The target is a bacterial catechol 2,3-dioxygenase.

Target sequence: MANNGPKSGTGNPRGAPRRGLWRRGLAEAFGSRGMTLNIDHVALNAVSLEKEVQFFVDFLGLEILQKWESPRQAYVGSKEGPVIGLIENPDYDGSVFTMAHLAFSVPESEFDGWVKKINESDLPVIAGPREQRGGRTILFRTPSKNIVEVCYPEARKTIEQKAY

Starting minibinder sequence: SEELRELIAAARKMKDDEAFDLFITLMFQAAHNQDRGVSSDHIKKIVAAYKILAARSQKLKDKATEQLQKFLGVVNDDIRNEVLRELQ

Computed backbone of the complex, before any changes:
Amino acid sequence: MANNGPKSGTGNPRGAPRRGLWRRGLAEAFGSRGMTLNIDHVALNAVSLEKEVQFFVDFLGLEILQKWESPRQAYVGSKEGPVIGLIENPDYDGSVFTMAHLAFSVPESEFDGWVKKINESDLPVIAGPREQRGGRTILFRTPSKNIVEVCYPEARKTIEQKAY
Amino acid sequence: SEELRELIAAARKMKDDEAFDLFITLMFQAAHNQDRGVSSDHIKKIVAAYKILAARSQKLKDKATEQLQKFLGVVNDDIRNEVLRELQ
């Protein structure tokens, strides 16, 4: 069942032998007090791959980055955002209670335009527009009933600063 | 309230899948808003939607009960207690 997608290298070159000198020098060379990782992608179910891709591309304005036909999957995203994987599963039932969702931040000046676009669509709004975290948010379902949020400000700017 | 009566009337006319989606949406709204407080009327809407589904068939009752239990697992004590009180 697994779609291999684009081939990724299996050899992580972190195999350099550890030495006392290497240990301290390597940490400084990579500027890390630990391992650094970033979200590479998220993956979502798509009841219809075509309709879900159309939502992310035509409605949200993202791009098709790659598509596969066997198994049926796609990557969508923008040049500088995380990759969103869409995995076709016609049996997926999104009629479950979950708070799991994917959020897109937008400029404050564009938020009302997004609310208008969403409300004029057939996509069901499930929460908002409402105030949250010093901005506003709206949550709605995709054609596959995935939950998407449009909000401002971006989550990183809402993190409470705590003195230690 | 008039909104609760209108919701009940609409939900009773809905197909099973539409009524189920309404129930899920009401629970999502409450969970999403729990930091700001959830009105007693909204809690009554959740319970009413549950009861409408549960009255239709045992299969729908079992499905709705499963989802309700997930919801109760993520909400604060005030919401949980009020839902349980309304179910009595």
């Amino acid at each position: 069942m697994a779609n291999n997608g684009p081939k990724s290298g299996t050899g992580n070159p972190r195999g350099a032998p550890r030495r006392g000198l290497w240990r301290r020098g390597l940490a400084e060379a990579f500027g890390s007090r630990g391992m650094t990782l970033n979200i590479d992608h998220v993956a979502l179910n798509a009841v219809s791959l075509e309709k879900e891709v159309q939502f992310f591309v035509d409605f949200l304005g993202l791009e098709i980055l790659q598509k596969w036909e066997s198994p049926r999957q796609a990557y969508v995203g923008s040049k500088e955002g995380p990759v969103i994987g869409l995995i076709e599963n016609p049996d997926y039932d999104g009629s479950v209670f979950t708070m799991a969702h994917l959020a897109f931040s937008v400029p404050e000046s564009e938020f009302d335009g997004w609310v208008k676009k969403i409300n004029e669509s057939d996509l069901p709004v499930i929460a908002g527009p409402r105030e949250q975290r010093g901005g506003r948010t709206i949550l709605f379902r995709t054609p596959s009933k995935n939950i998407v949020e449009v909000c401002y400000p971006e989550a990183r700017k809402t993190i409470e600063q705590k003195a230690y | 309230s008039e909104e609760l009566r209108e919701l009940i009337a609409a939900a009773r006319k809905m197909k099973d899948d539409e009524a189920f989606d309404l129930f899920i949406t009401l629970m999502f709204q409450a969970a999403h808003n729990q930091d700001r407080g959830v009105s007693s009327d909204h809690i009554k809407k959740i319970v009413a939607a549950y009861k409408i589904l549960a009255a239709r068939s045992q299969k729908l009752k079992d499905k709705a009960t499963e989802q309700l239990q997930k919801f109760l697992g993520v909400v604060n004590d005030d919401i949980r207690n009020e839902v349980l009180r309304e179910l009595q």

Every structure and every verdict on binding here is computed rather than measured.

The binder's N33, on helix 2, rests against the target's R130 and hydrogen-bonds to it. Does N33Y raise, lower or preserve predicted binding? It preserves it, so the starting design remains our template, the best so far. The tyrosine lies against target A127 and R130, while binder H32 and D35 lose their hold on R130. Gains and losses may cancel.

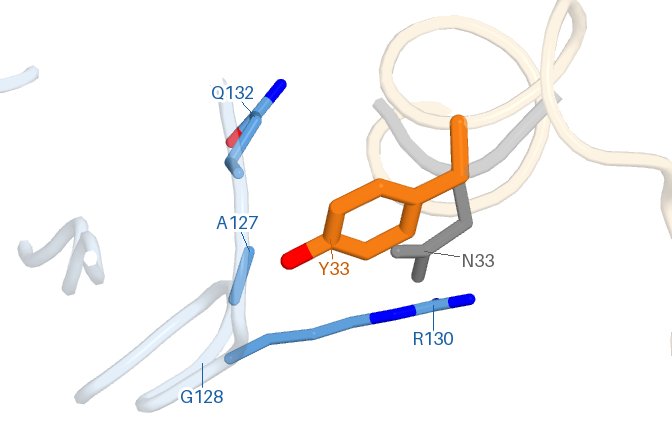
N33Y near target A127, R130 and Q132, with the old side chain gray, the new one orange and target residues blue. The close-ups each come from a single predicted structure, whose polar contacts are dashed; the discussion ignores those that don't recur across predictions.

Binder R36 puts a positive charge close to the target's R130, also positive. Is R36D likely to hurt the interaction? No, it is predicted to stay about the same, and the template stands. D36 forms a salt bridge with R130, but binder D35 loses its own and H32 loses a backbone hydrogen bond, so the bridge seems merely to move.

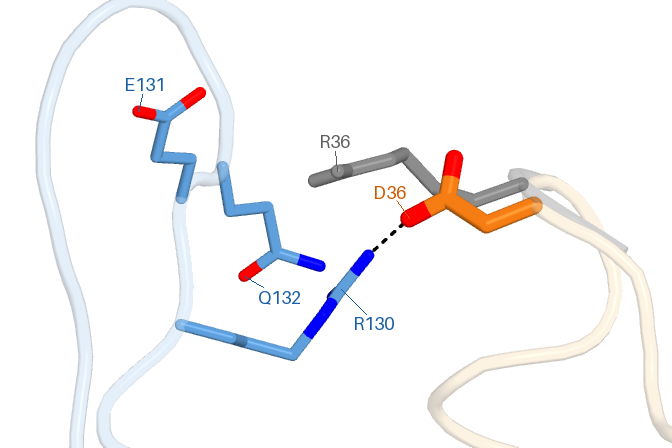
R36D near target R130, E131 and Q132.

Binder H32 sits against target M99, R130 and L139. How would you rate H32W: helpful, harmful or neutral? Helpful, by prediction, and this design becomes the template. Tryptophan keeps those contacts and adds target H101 and A127, its larger ring probably covering surface that histidine leaves open.

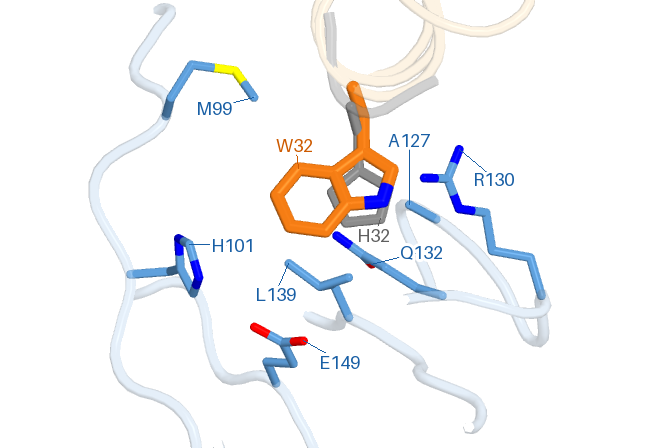
H32W among target M99, H101, A127, R130 and L139.

Binder N33 still hydrogen-bonds to target R130. Does N33D reduce affinity? No, predicted affinity seems steady, and the template is unchanged. D33 makes a salt bridge with R130, and binder W32 gains a hydrogen bond to target Q132. The contacts don't explain why no benefit follows.

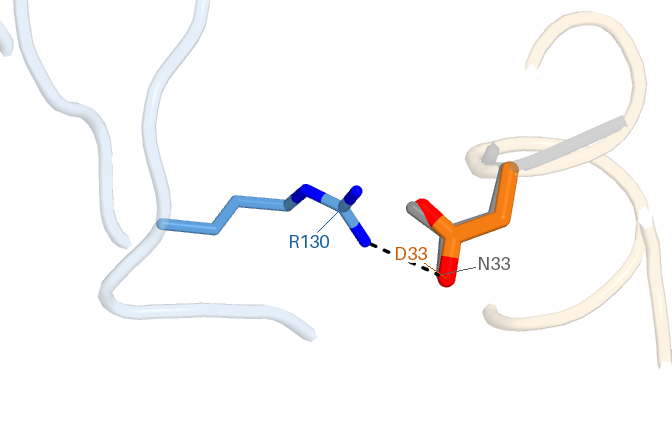
N33D beside target R130.

Now pair that same asparagine with binder K63, which grazes target D93 from helix 4. Is N33H+K63L likely to be harmful? Yes, predicted binding falls, and neither substitution is kept. H33 still hydrogen-bonds to target R130 and leans on it, while L63 has no lasting contact. Losing a positive charge near D93 may matter, but we cannot separate the two changes.

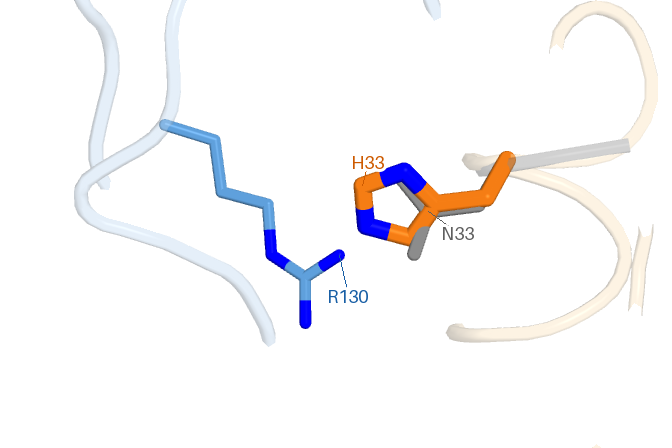
N33H beside target R130.

Binder F28 nestles among target T98, M99, I126, A127, L139 and I147. Binder R36 now touches target R130 and hydrogen-bonds to the E131 backbone, while Q67, on helix 4, touches target V96 and hydrogen-bonds to the F97 backbone. Does F28K+R36Q+Q67F raise, lower or preserve predicted binding? It lowers it sharply, and the template stays. The binder cannot be placed reliably, so there are no new contacts to read. A charged lysine in a hydrophobic patch is a plausible cause, though not the only candidate.

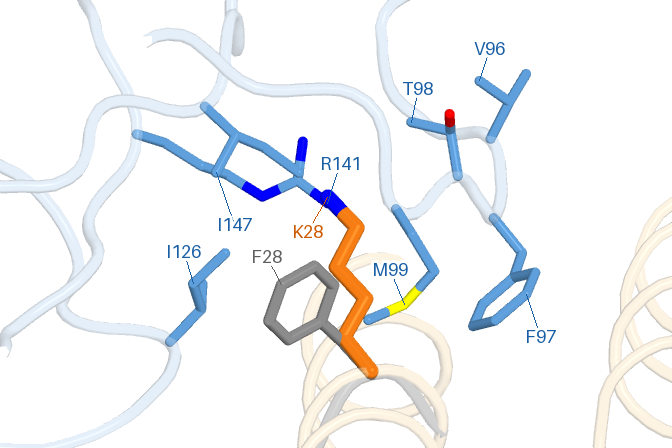
F28K, laid onto the template's pose, near target T98, M99, I126 and I147.

Binder K61, on helix 4, makes no persistent contact with the target. Would you expect K61L to hurt? No, the modelled interaction stays much the same, and lysine is retained. Leucine doesn't engage the target either, which probably explains the indifference.

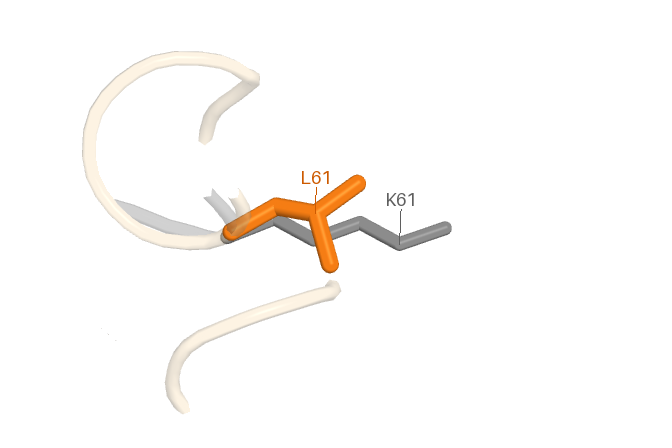
K61L, with no target residue close enough to draw.

Binder F20 rests on target S95, while M27 on helix 2 and F71 on helix 4 both meet target F97. Does F20R+M27L+F71K help, hurt or do neither? It hurts predicted binding badly and is set aside. The binder shifts: R20 only brushes S95, and although K71 still meets F97, L27 and V74 no longer do. Binder F28 also loses target A127. Together, the substitutions probably dismantle the hydrophobic cradle around F97.

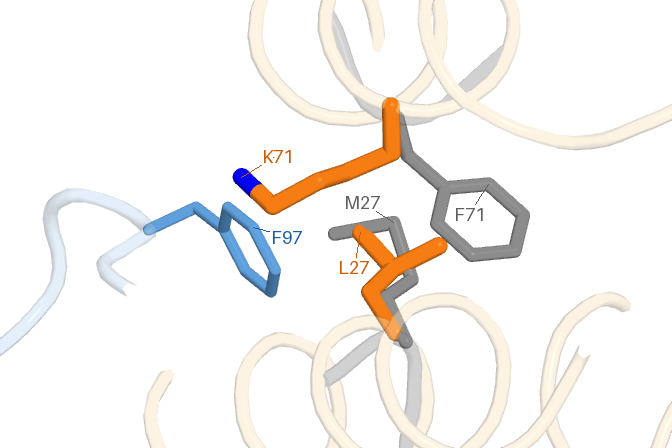
F71K and M27L around target F97, with the old binder laid onto the new pose.

Return to binder Q67, lying against target V96 and hydrogen-bonded to the F97 backbone. Does Q67F alone reduce affinity? Yes, predicted affinity drops steeply, so glutamine stays. The ring touches both residues but cannot make the hydrogen bond, and binder I24 and A31 lose target S95 and F97, respectively. Both the missing bond and the added bulk may be responsible. This substitution could also account for much of the loss with F28K+R36Q+Q67F.

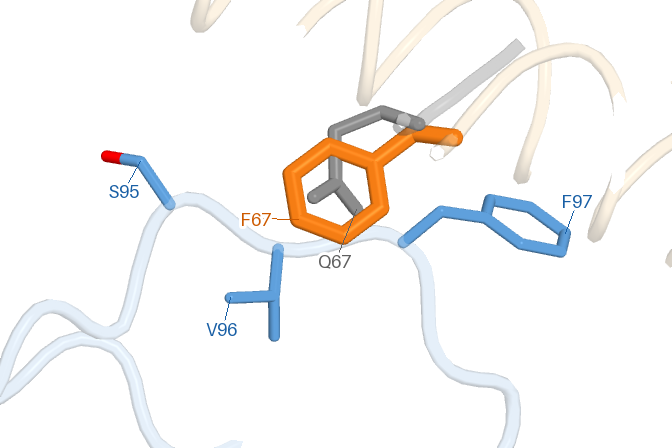
Q67F near target S95, V96 and F97.

Suppose that glutamine shrinks instead, alongside a change at binder D35, which now only skims target R130. Is D35Q+Q67A likely to be harmful? Yes, it is predicted to be, and the template holds. Q35 has no stable contact, A67 scarcely reaches target F97, and the same I24 and A31 contacts disappear. Since large and small replacements share those losses, glutamine's hydrogen bond probably helps seat the binder, though D35Q may contribute here.

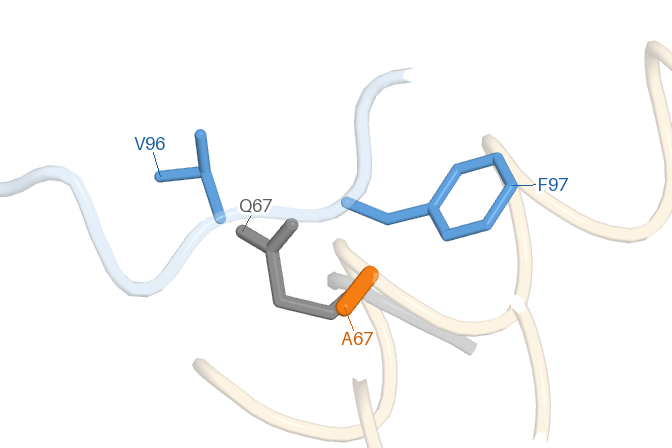
Q67A near target V96 and F97.

Binder F28 occupies the largely hydrophobic patch around target M99, I126, L139 and I147. Does F28Y raise, lower or preserve predicted binding? It lowers it, and phenylalanine remains. Tyrosine keeps most contacts but loses target A127, and binder W32 loses target H101. The extra hydroxyl may fit poorly here and disturb the neighbouring ring.

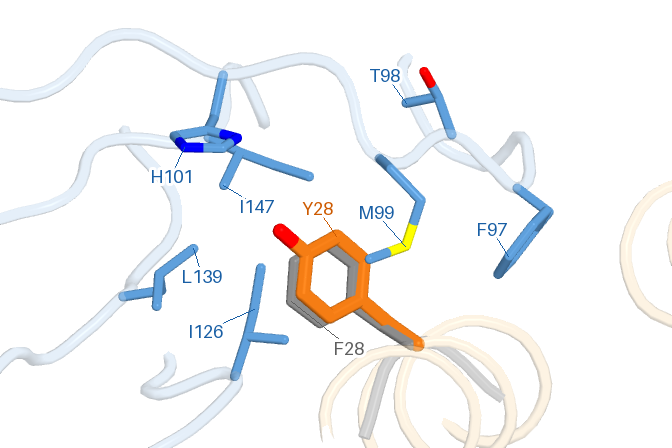
F28Y among target M99, H101, I126, L139 and I147.

On helix 2, binder T25 touches target I126, while R36 bonds to the target's E131 backbone but sits against the like-charged R130. Is T25D+R36Q likely to hurt the interaction? No, it is predicted to help, and both substitutions enter the template. D25 keeps I126 and adds a salt bridge to target R141. Q36 gives up the backbone bond but touches R130 without charge repulsion. Either change, or both, could supply the gain.

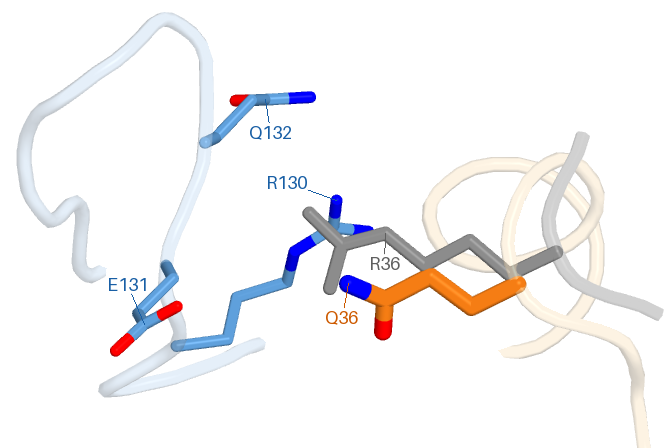
R36Q near target R130, E131 and Q132.

Binder L7 and A9 on helix 1, and H42 on helix 3, have no regular contact with the target. How would you rate L7H+A9E+H42M: helpful, harmful or neutral? Helpful in the prediction, so this becomes the template. The new residues don't engage the target either, leaving the gain unexplained by contacts.

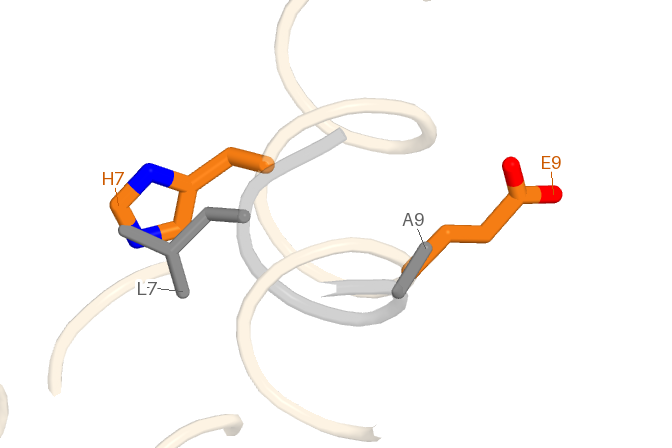
L7H and A9E, with no target residue close enough to draw.

Binder A31 lies against target F97 and M99, and binder F71 also meets F97. Does A31V+F71E reduce affinity? Yes, predicted affinity falls greatly, and neither substitution is adopted. No dependable bound arrangement emerges. Valine may crowd a tight spot, and glutamate puts a charge beside an aromatic ring. Both designs with a charge at position 71 fare very poorly, though neither isolates it.

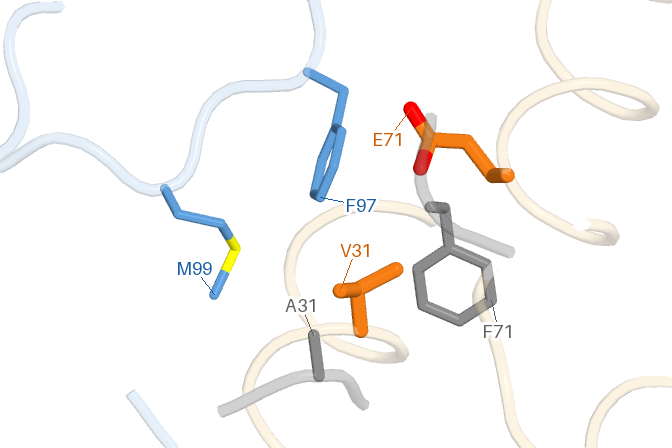
A31V and F71E near target F97 and M99.

Binder D25 touches target I126 and pairs with target R141. Is D25I likely to be harmful? Yes, computed binding weakens, so aspartate stays. Isoleucine keeps I126 but cannot form the salt bridge. Binder D21 picks up R141, apparently without making up the difference, which suggests that the charge is useful at position 25 itself.

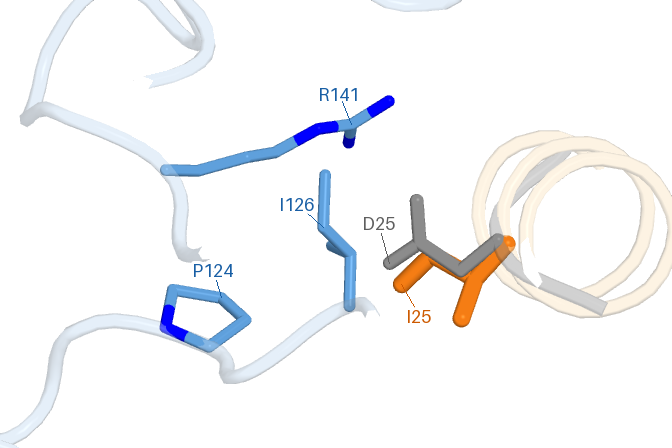
D25I near target P124, I126 and R141.

The best design overall carries L7H+A9E+T25D+H32W+R36Q+H42M. It is predicted to bind far better than the starting design, with a confidently modelled interface.

Final sequence: SEELREHIEAARKMKDDEAFDLFIDLMFQAAWNQDQGVSSDMIKKIVAAYKILAARSQKLKDKATEQLQKFLGVVNDDIRNEVLRELQ

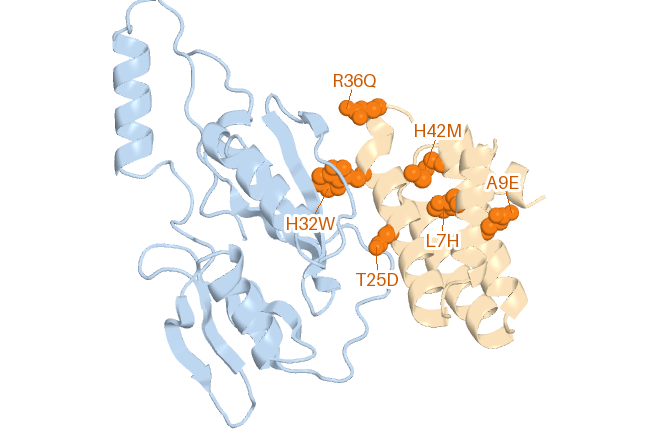
The final complex, with the target pale blue, the binder pale orange and side chains that differ from the start as orange spheres.

So what does this target want? The predictions favor a hydrophobic face on binder helix 2, with phenylalanine at 28 against target M99, I126, L139 and I147, and tryptophan at 32 reaching target H101. They favor enclosing target F97 with the binder's nonpolar I24, M27, A31, F71 and V74, while glutamine at 67 hydrogen-bonds to its backbone and F20 rests on target S95.

Around that core, the favored binder offers acidic D21, D25 and D35 to target K145, R141 and R130, respectively, with neutral, polar N33 and Q36 also beside R130. Further acids at 33 or 36 bring no predicted gain. The predictions argue against tyrosine at 28, isoleucine in place of D25 and replacing Q67. Less certainly, because those substitutions come in combination, they also warn against charges at 28 or 71.